The target is a bacterial Thoeris anti-defense 2-like domain-containing protein.

Target sequence: MTFEEILPEIKQGKKAIRQGWGGSELYIFEVQQPVEAGEAVTPYFLIRTKETPALSMFQPTVCDILADDWRLVD

Starting antibody Fv, with heavy (HC) and light (LC) chains each numbered sequentially: VH: QVQLQQSGPEDVKPGASVKISCKASGYSITSSDSSWNWVKQSPGKGLEWLAHIFHGIPPFYNPSLKSRATLTVDKSSSTVYLELRSLTSEDSSVYYCARESPISDIYVMDYWGQGTTVTVSS VL: DIVMTQTPSSLPVSLGDQASISCRSSQSLLSRRGYIYLEWYLQKPGQSPKLLIYKASNRASGVPDRFSGSGSGTDFTLKISRVEAEDLGIYYCFQDLKNPKTFGAGTKLELK

Backbone model:
Amino acid sequence: MTFEEILPEIKQGKKAIRQGWGGSELYIFEVQQPVEAGEAVTPYFLIRTKETPALSMFQPTVCDILADDWRLVD
Amino acid sequence: QVQLQQSGPEDVKPGASVKISCKASGYSITSSDSSWNWVKQSPGKGLEWLAHIFHGIPPFYNPSLKSRATLTVDKSSSTVYLELRSLTSEDSSVYYCARESPISDIYVMDYWGQGTTVTVSS
Amino acid sequence: DIVMTQTPSSLPVSLGDQASISCRSSQSLLSRRGYIYLEWYLQKPGQSPKLLIYKASNRASGVPDRFSGSGSGTDFTLKISRVEAEDLGIYYCFQDLKNPKTFGAGTKLELK
């Protein structure tokens, strides 16, 4: 799948991965309705990895956005 | 210590299928962070990575397998399987399983099985 | 695919010699967080491969300090300061940053 094709699935709460990710990256997902100190925060993506700490902000590169090897994690 | 025991040697005909097992046993077995690889070594040749699974994520396969392989895990017995279908003489090799463990901040293949010899002959 | 180029393919030595093995990757082996996904394995005759070095320079548990790894980005080196008989076998570099994961072709360390 392209990123354009998989993005709606991520926004529905599904986890996504690139076929080319080998050792470190496990999947990305959206934090849909984040709240901090009672205030709404805009949605953002996290990536889970095998590295420590496991979770961090996902900032897609141009290569990620243009990739066609996206797939769902089920 | 973690030990990996693979199934015994296989002598098969072209076009057949084989299913190789790799059982983990030992003090440090956990099911929640299971990560497994299969690696092929042809006679007198180097190593080729075949497949990988991390717990909860669908397996990844080397395209060289041409969709002829299936990796499965039985968590209750700590056993990983590799099924190879439509075998040819090019599949005659030693097949290793390797388990990844976390070390420092990454995962590495620090436990290897003894290997399973598959011979495909007509 | 990331191509792993090992040199030399065969390295004849005398016991007590220093040995040096080179590995070059066709792409950077740095993860998004800057970890190096380069490992070295030794396969002794009749045995399974064993991990020697991870993250380019870290020795695995039980590996003698005569083994050292170095390198960055795309160029990596494994050194053995004093070769012993138990060090003989085939050395492989390996990357698992990108699928398909790939090994180098191997370097056979053997007696002259």

All structures and binding effects described here are computed, and none has been measured.

The first mutant carries HC S35->T, at a CDR-H1 serine that grazes target K50. The mutation is predicted to be deleterious. Threonine makes the same faint contact, but HC H52 and F54 lose their hold on K50, suggesting that the extra methyl group disturbs the arrangement around this lysine. The starting design remains the parent.

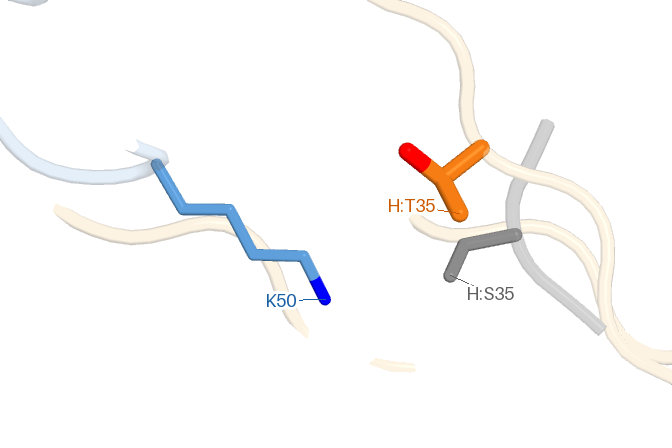
HC S35->T beside target K50, with the old side chain gray, the new one orange and the target blue. Only one of the repeated predictions is pictured each time, with dashes for its possible hydrogen bonds; a bond that most other predictions lack is treated as absent in the text.

The next mutant combines HC P59->T, HC I103->L and LC N99->S. The backbone of P59 hydrogen-bonds to target R71, I103 has no steady contact, and N99 bonds to the backbone of target Q19, G20 and W21. Together they are predicted to boost binding, and this mutant becomes the parent. T59 and L103 make no lasting contact, while S99 keeps the G20 bond and rests against target G22, as HC F60 now does. A smaller residue may fit this glycine-rich loop better, though no single mutation can be credited.

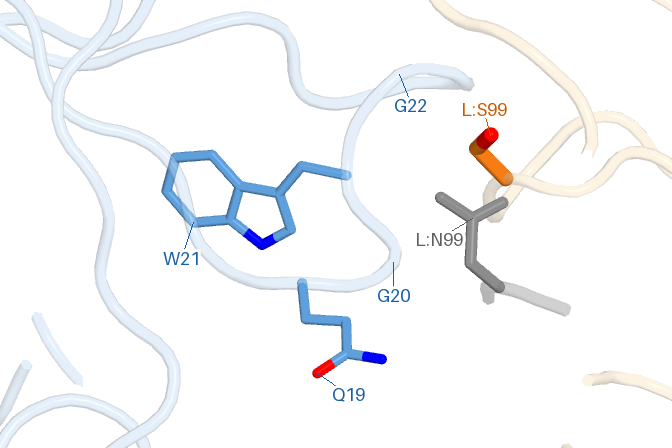
LC N99->S with target Q19, G20, W21 and G22.

HC S104->G alters a CDR-H3 residue with no stable target contact. The predicted effect is neutral, and the parent is kept. Glycine only brushes target T52, so the serine side chain probably contributes little.

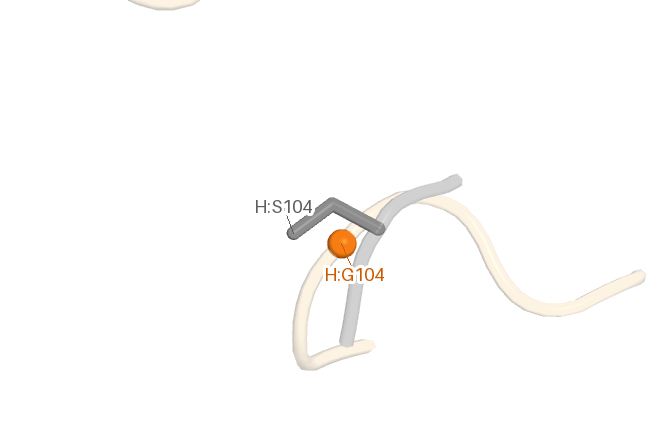
HC S104->G, with no target residue near enough to draw.

In CDR-L3, LC K98->T replaces a lysine that forms a salt bridge with target E25. This is predicted to diminish binding and is not retained. Threonine, short and uncharged, merely skims target G20 and G23, and the lost charge pair is the likely cost.

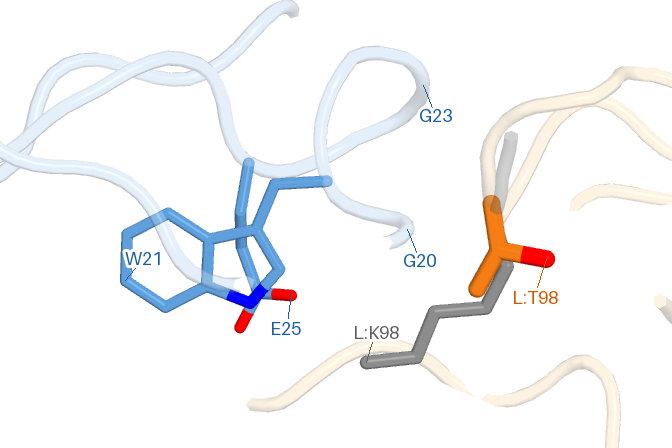
LC K98->T with target G20, W21, G23 and E25.

HC D105->G acts on a CDR-H3 aspartate whose backbone hydrogen-bonds to that of target T52. The change is predicted to be beneficial and passes into the parent. The backbone bond survives, and HC H52 gains a hydrogen bond to target K50. Glycine may let the loop settle more easily, while removing a negative charge from the neighborhood of target E51.

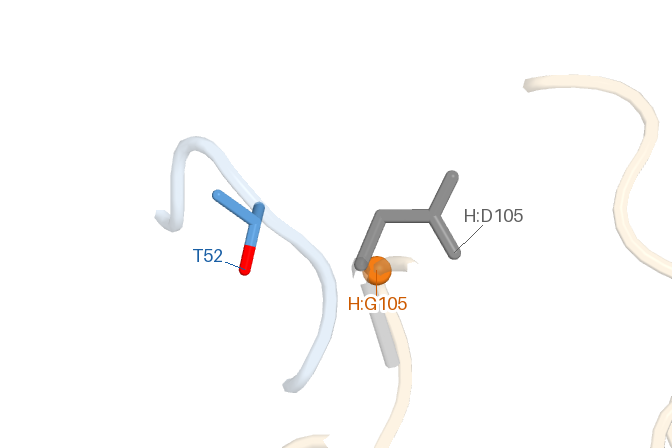
HC D105->G beside target T52.

HC G105->W, HC Y107->F and LC Y37->S are then tested together. In the parent, G105 bonds to target T52, Y107 lies against target K50, and Y37 contacts target S24 and hydrogen-bonds to E51. The combination is predicted to be severely damaging and is discarded. No reliable binding pose emerges. Added bulk at 105 or the loss of either tyrosine could be responsible, but their effects cannot be separated.

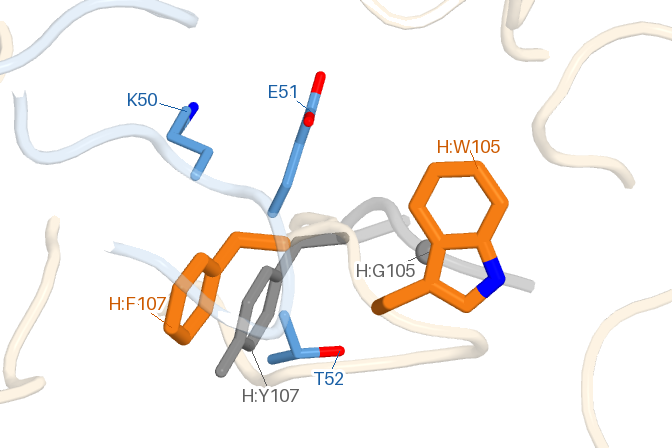
HC G105->W and HC Y107->F with target K50, E51 and T52.

Another mutant joins HC Y107->D with LC S31->D and LC R33->Q. Y107 flanks target K50, S31 hydrogen-bonds to target E51, and R33 pairs with E51 while bonding to target T49, S56 and the P53 backbone. Predicted binding is greatly diminished, so the parent stands. The complex cannot be modelled with confidence. Adding acids and removing an arginine around a target glutamate is plausibly unfavorable, although none of the mutations is isolated.

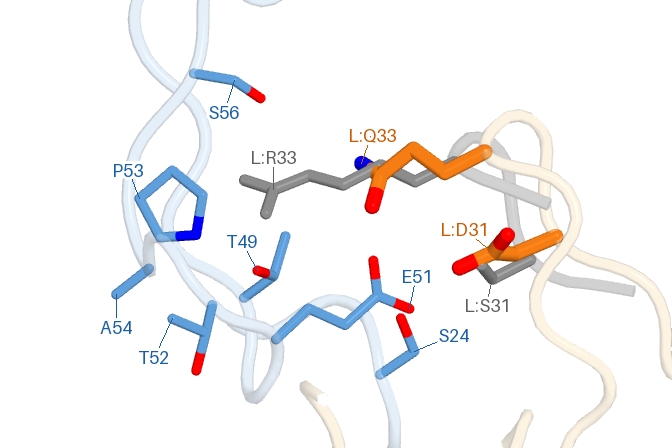
LC R33->Q and LC S31->D, laid onto the parent's pose, with target S24, T49, E51, T52, P53, A54 and S56.

HC P102->K changes a CDR-H3 proline that has no steady contact with the target. It is predicted to be deleterious and is dropped. The lysine does hydrogen-bond to target T52 and the E51 backbone, but HC H52 lets go of target K50 and LC R33 of target S56. The proline may shape the loop in a way that matters more than the added bonds.

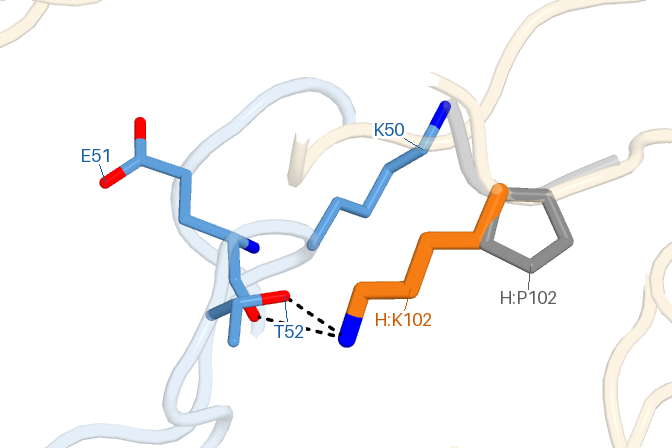
HC P102->K with target K50, E51 and T52.

The following mutant carries HC G105->D, LC D96->E and LC L97->F. G105 and L97 make backbone bonds to target T52 and S24 respectively, and D96 lightly touches target G23 and S24. The set is predicted to diminish binding and is left behind. Both backbone bonds persist, E96 also bonds to S24, and F97 packs against it. Restoring the aspartate at 105 is a reasonable suspect, given the earlier gain on removing it, but the LC mutations may contribute.

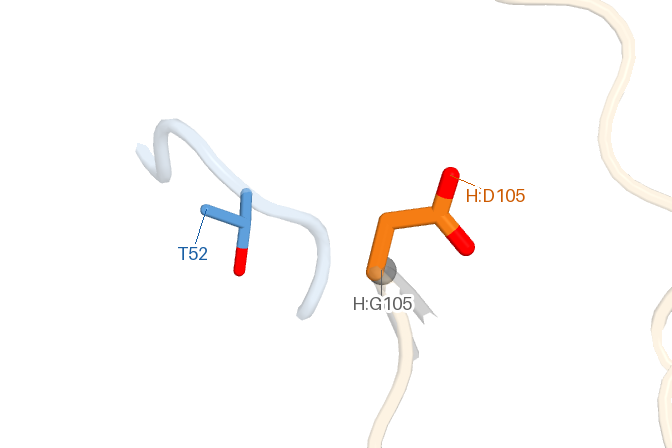
HC G105->D beside target T52.

HC Y107->V exchanges the aromatic ring lying against target K50 for a short, branched side chain. The prediction is deleterious, and the parent keeps its tyrosine. Valine still reaches K50, but HC H52 loses contact with it. A broad ring probably holds the lysine's long hydrocarbon stem in place better.

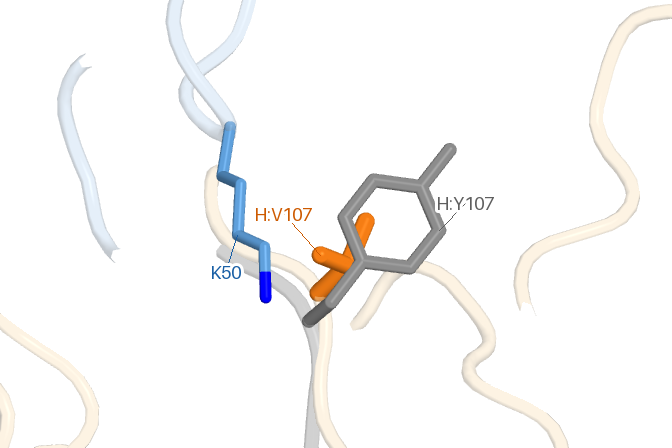
HC Y107->V beside target K50.

LC K101->S replaces a CDR-L3 lysine that sits near the like charge of target K50. The mutation is predicted to be damaging and is not adopted. Serine makes no steady target contact, and relieving the repulsion might have been expected to help. The contacts do not explain this result.

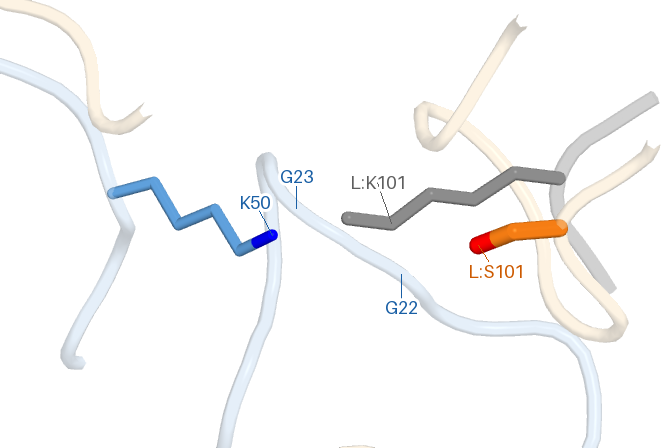
LC K101->S with target G22, G23 and K50.

In CDR-L1, LC Y37->R replaces the tyrosine that packs against target S24 and E51 and hydrogen-bonds to the latter. This mutant is predicted to be advantageous and becomes the parent. R37 takes over the E51 salt bridge from LC R33, which now also packs against target T49, and HC S35 gains a hydrogen bond to target K50. A long cation seems to suit this acidic spot, and the benefit may partly come from its neighbors rearranging.

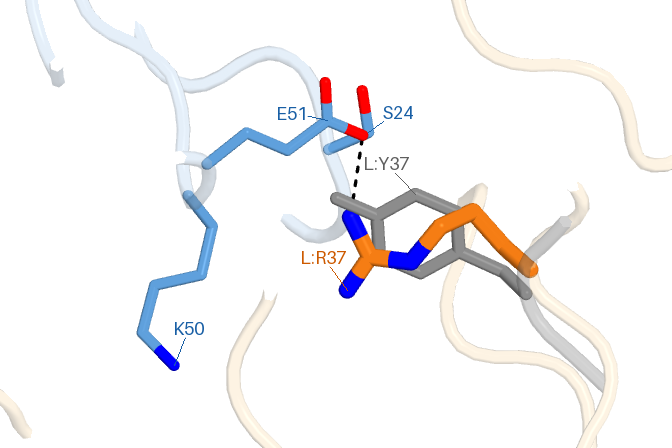
LC Y37->R with target S24, K50 and E51.

LC R32->F alters a nearby arginine that forms salt bridges with target E25 and D64. It is predicted to diminish binding, and the arginine stays. Phenylalanine finds new packing against target I47 and S56, which apparently does not repay the loss of charge pairing.

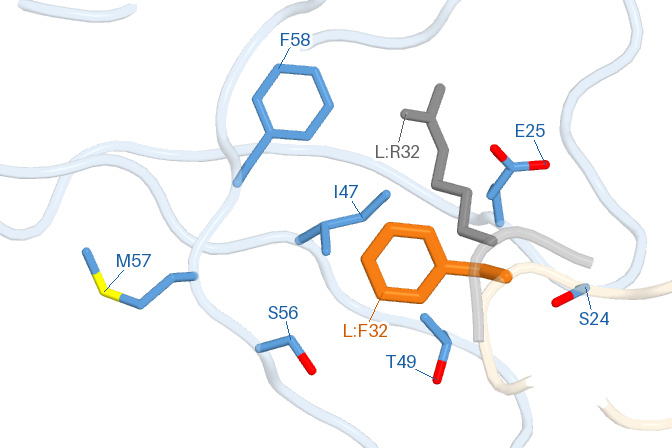
LC R32->F with target S24, E25, I47, T49, S56, M57 and F58.

LC Y35->E substitutes a CDR-L1 tyrosine that rests on target E51. The mutation is predicted to be tolerated, without a gain, so the parent is unchanged. Glutamate still packs against E51, although LC R37 loses its salt bridge. Neither the ring nor that bridge appears indispensable here.

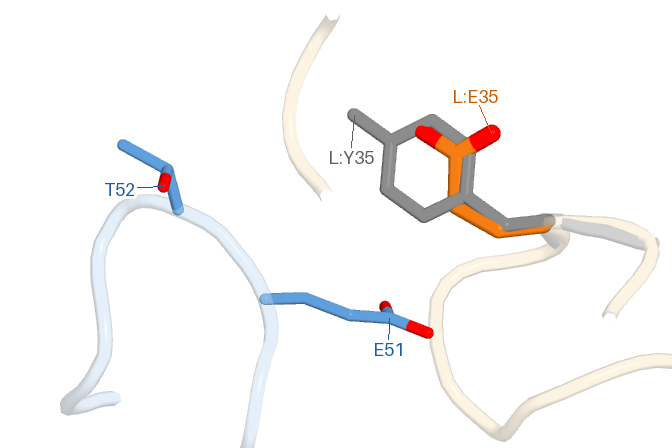
LC Y35->E with target E51 and T52.

LC L97->F is next tested alone, at the leucine whose backbone bonds to target S24. Its predicted effect is neutral, and leucine is kept. Phenylalanine preserves the bond and adds packing against S24, suggesting that this position works mainly through its backbone.

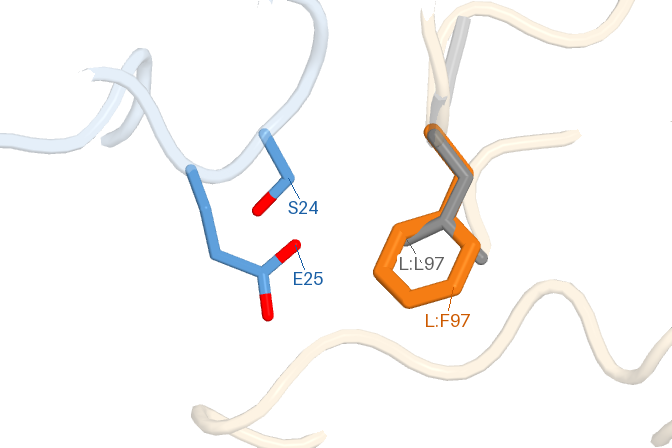
LC L97->F with target S24 and E25.

In CDR-H2, HC P58->V replaces a proline nestled against target Y27 and V73. This is predicted to be strongly deleterious and is rejected. Valine keeps only the V73 contact, while HC I57 leaves target L26 and HC S35 loses its bond to target K50. The rigid proline ring probably both fits the hydrophobic patch and sets the shape of the loop.

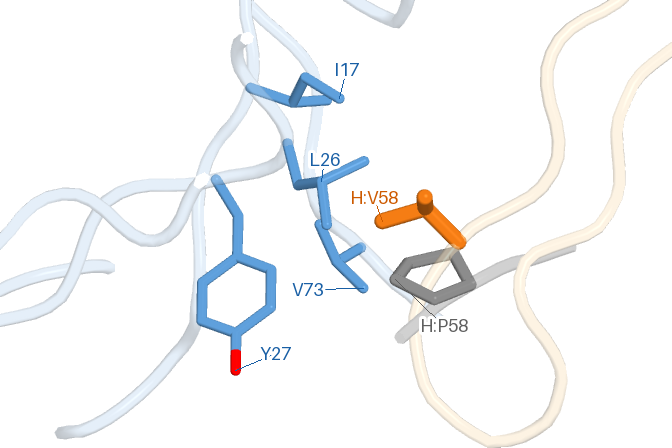
HC P58->V with target I17, L26, Y27 and V73.

LC D96->L changes a CDR-L3 aspartate whose backbone now bonds to that of target S24. The mutation is predicted to diminish binding sharply and is not carried forward. Leucine scarcely reaches target G22 and S24, and the whole pose shifts, with HC H52, P58 and F60 losing packing contacts. Since the lost S24 bond involves only backbone atoms, the aspartate side chain may act indirectly, by organizing the loop or offsetting nearby positive charge.

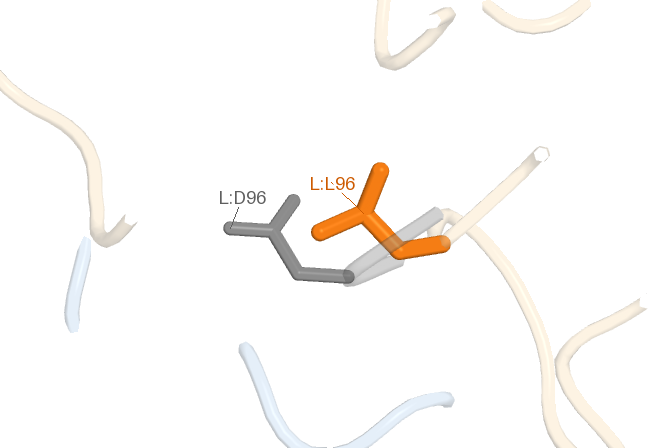
LC D96->L, with no target residue near enough to draw.

The best design overall carries HC P59->T, I103->L and D105->G with LC Y37->R and N99->S. It is predicted to bind far better than the starting antibody, and its interface is modelled with confidence.

Final sequence: VH: QVQLQQSGPEDVKPGASVKISCKASGYSITSSDSSWNWVKQSPGKGLEWLAHIFHGIPTFYNPSLKSRATLTVDKSSSTVYLELRSLTSEDSSVYYCARESPLSGIYVMDYWGQGTTVTVSS VL: DIVMTQTPSSLPVSLGDQASISCRSSQSLLSRRGYIRLEWYLQKPGQSPKLLIYKASNRASGVPDRFSGSGSGTDFTLKISRVEAEDLGIYYCFQDLKSPKTFGAGTKLELK

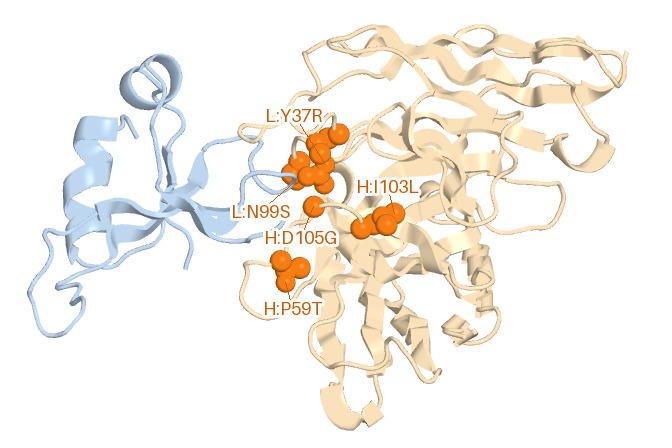
The final complex, with the target pale blue, the antibody pale orange and side chains that differ from the start as orange spheres.

Against this target, the predictions favor positive charge on the LC, with R32 and K98 facing target E25, R32 also reaching D64, and R37 facing E51. LC S31 and R33 add hydrogen bonds around target T49 to S56. Target K50 is best enclosed by the rings of HC H52, F54 and Y107, with HC E100 as its charge partner and a small serine at HC 35. The patch around target I17, L26, Y27 and V73 suits the hydrophobic HC I57, P58 and F60. Backbone bonds complete the interface, with glycine preferred at HC 105 beside target T52, and LC D96, L97 and S99 lining the target loop from G20 to S24.

The predictions leave some freedom at HC 104, LC 35 and LC 97. They disfavor replacing proline at HC 58 or 102, shrinking HC Y107, putting leucine at LC 96, and removing the positive charge at LC 32, 98 or 101. New contacts alone are a poor guide, since several mutants gain them while losing predicted binding.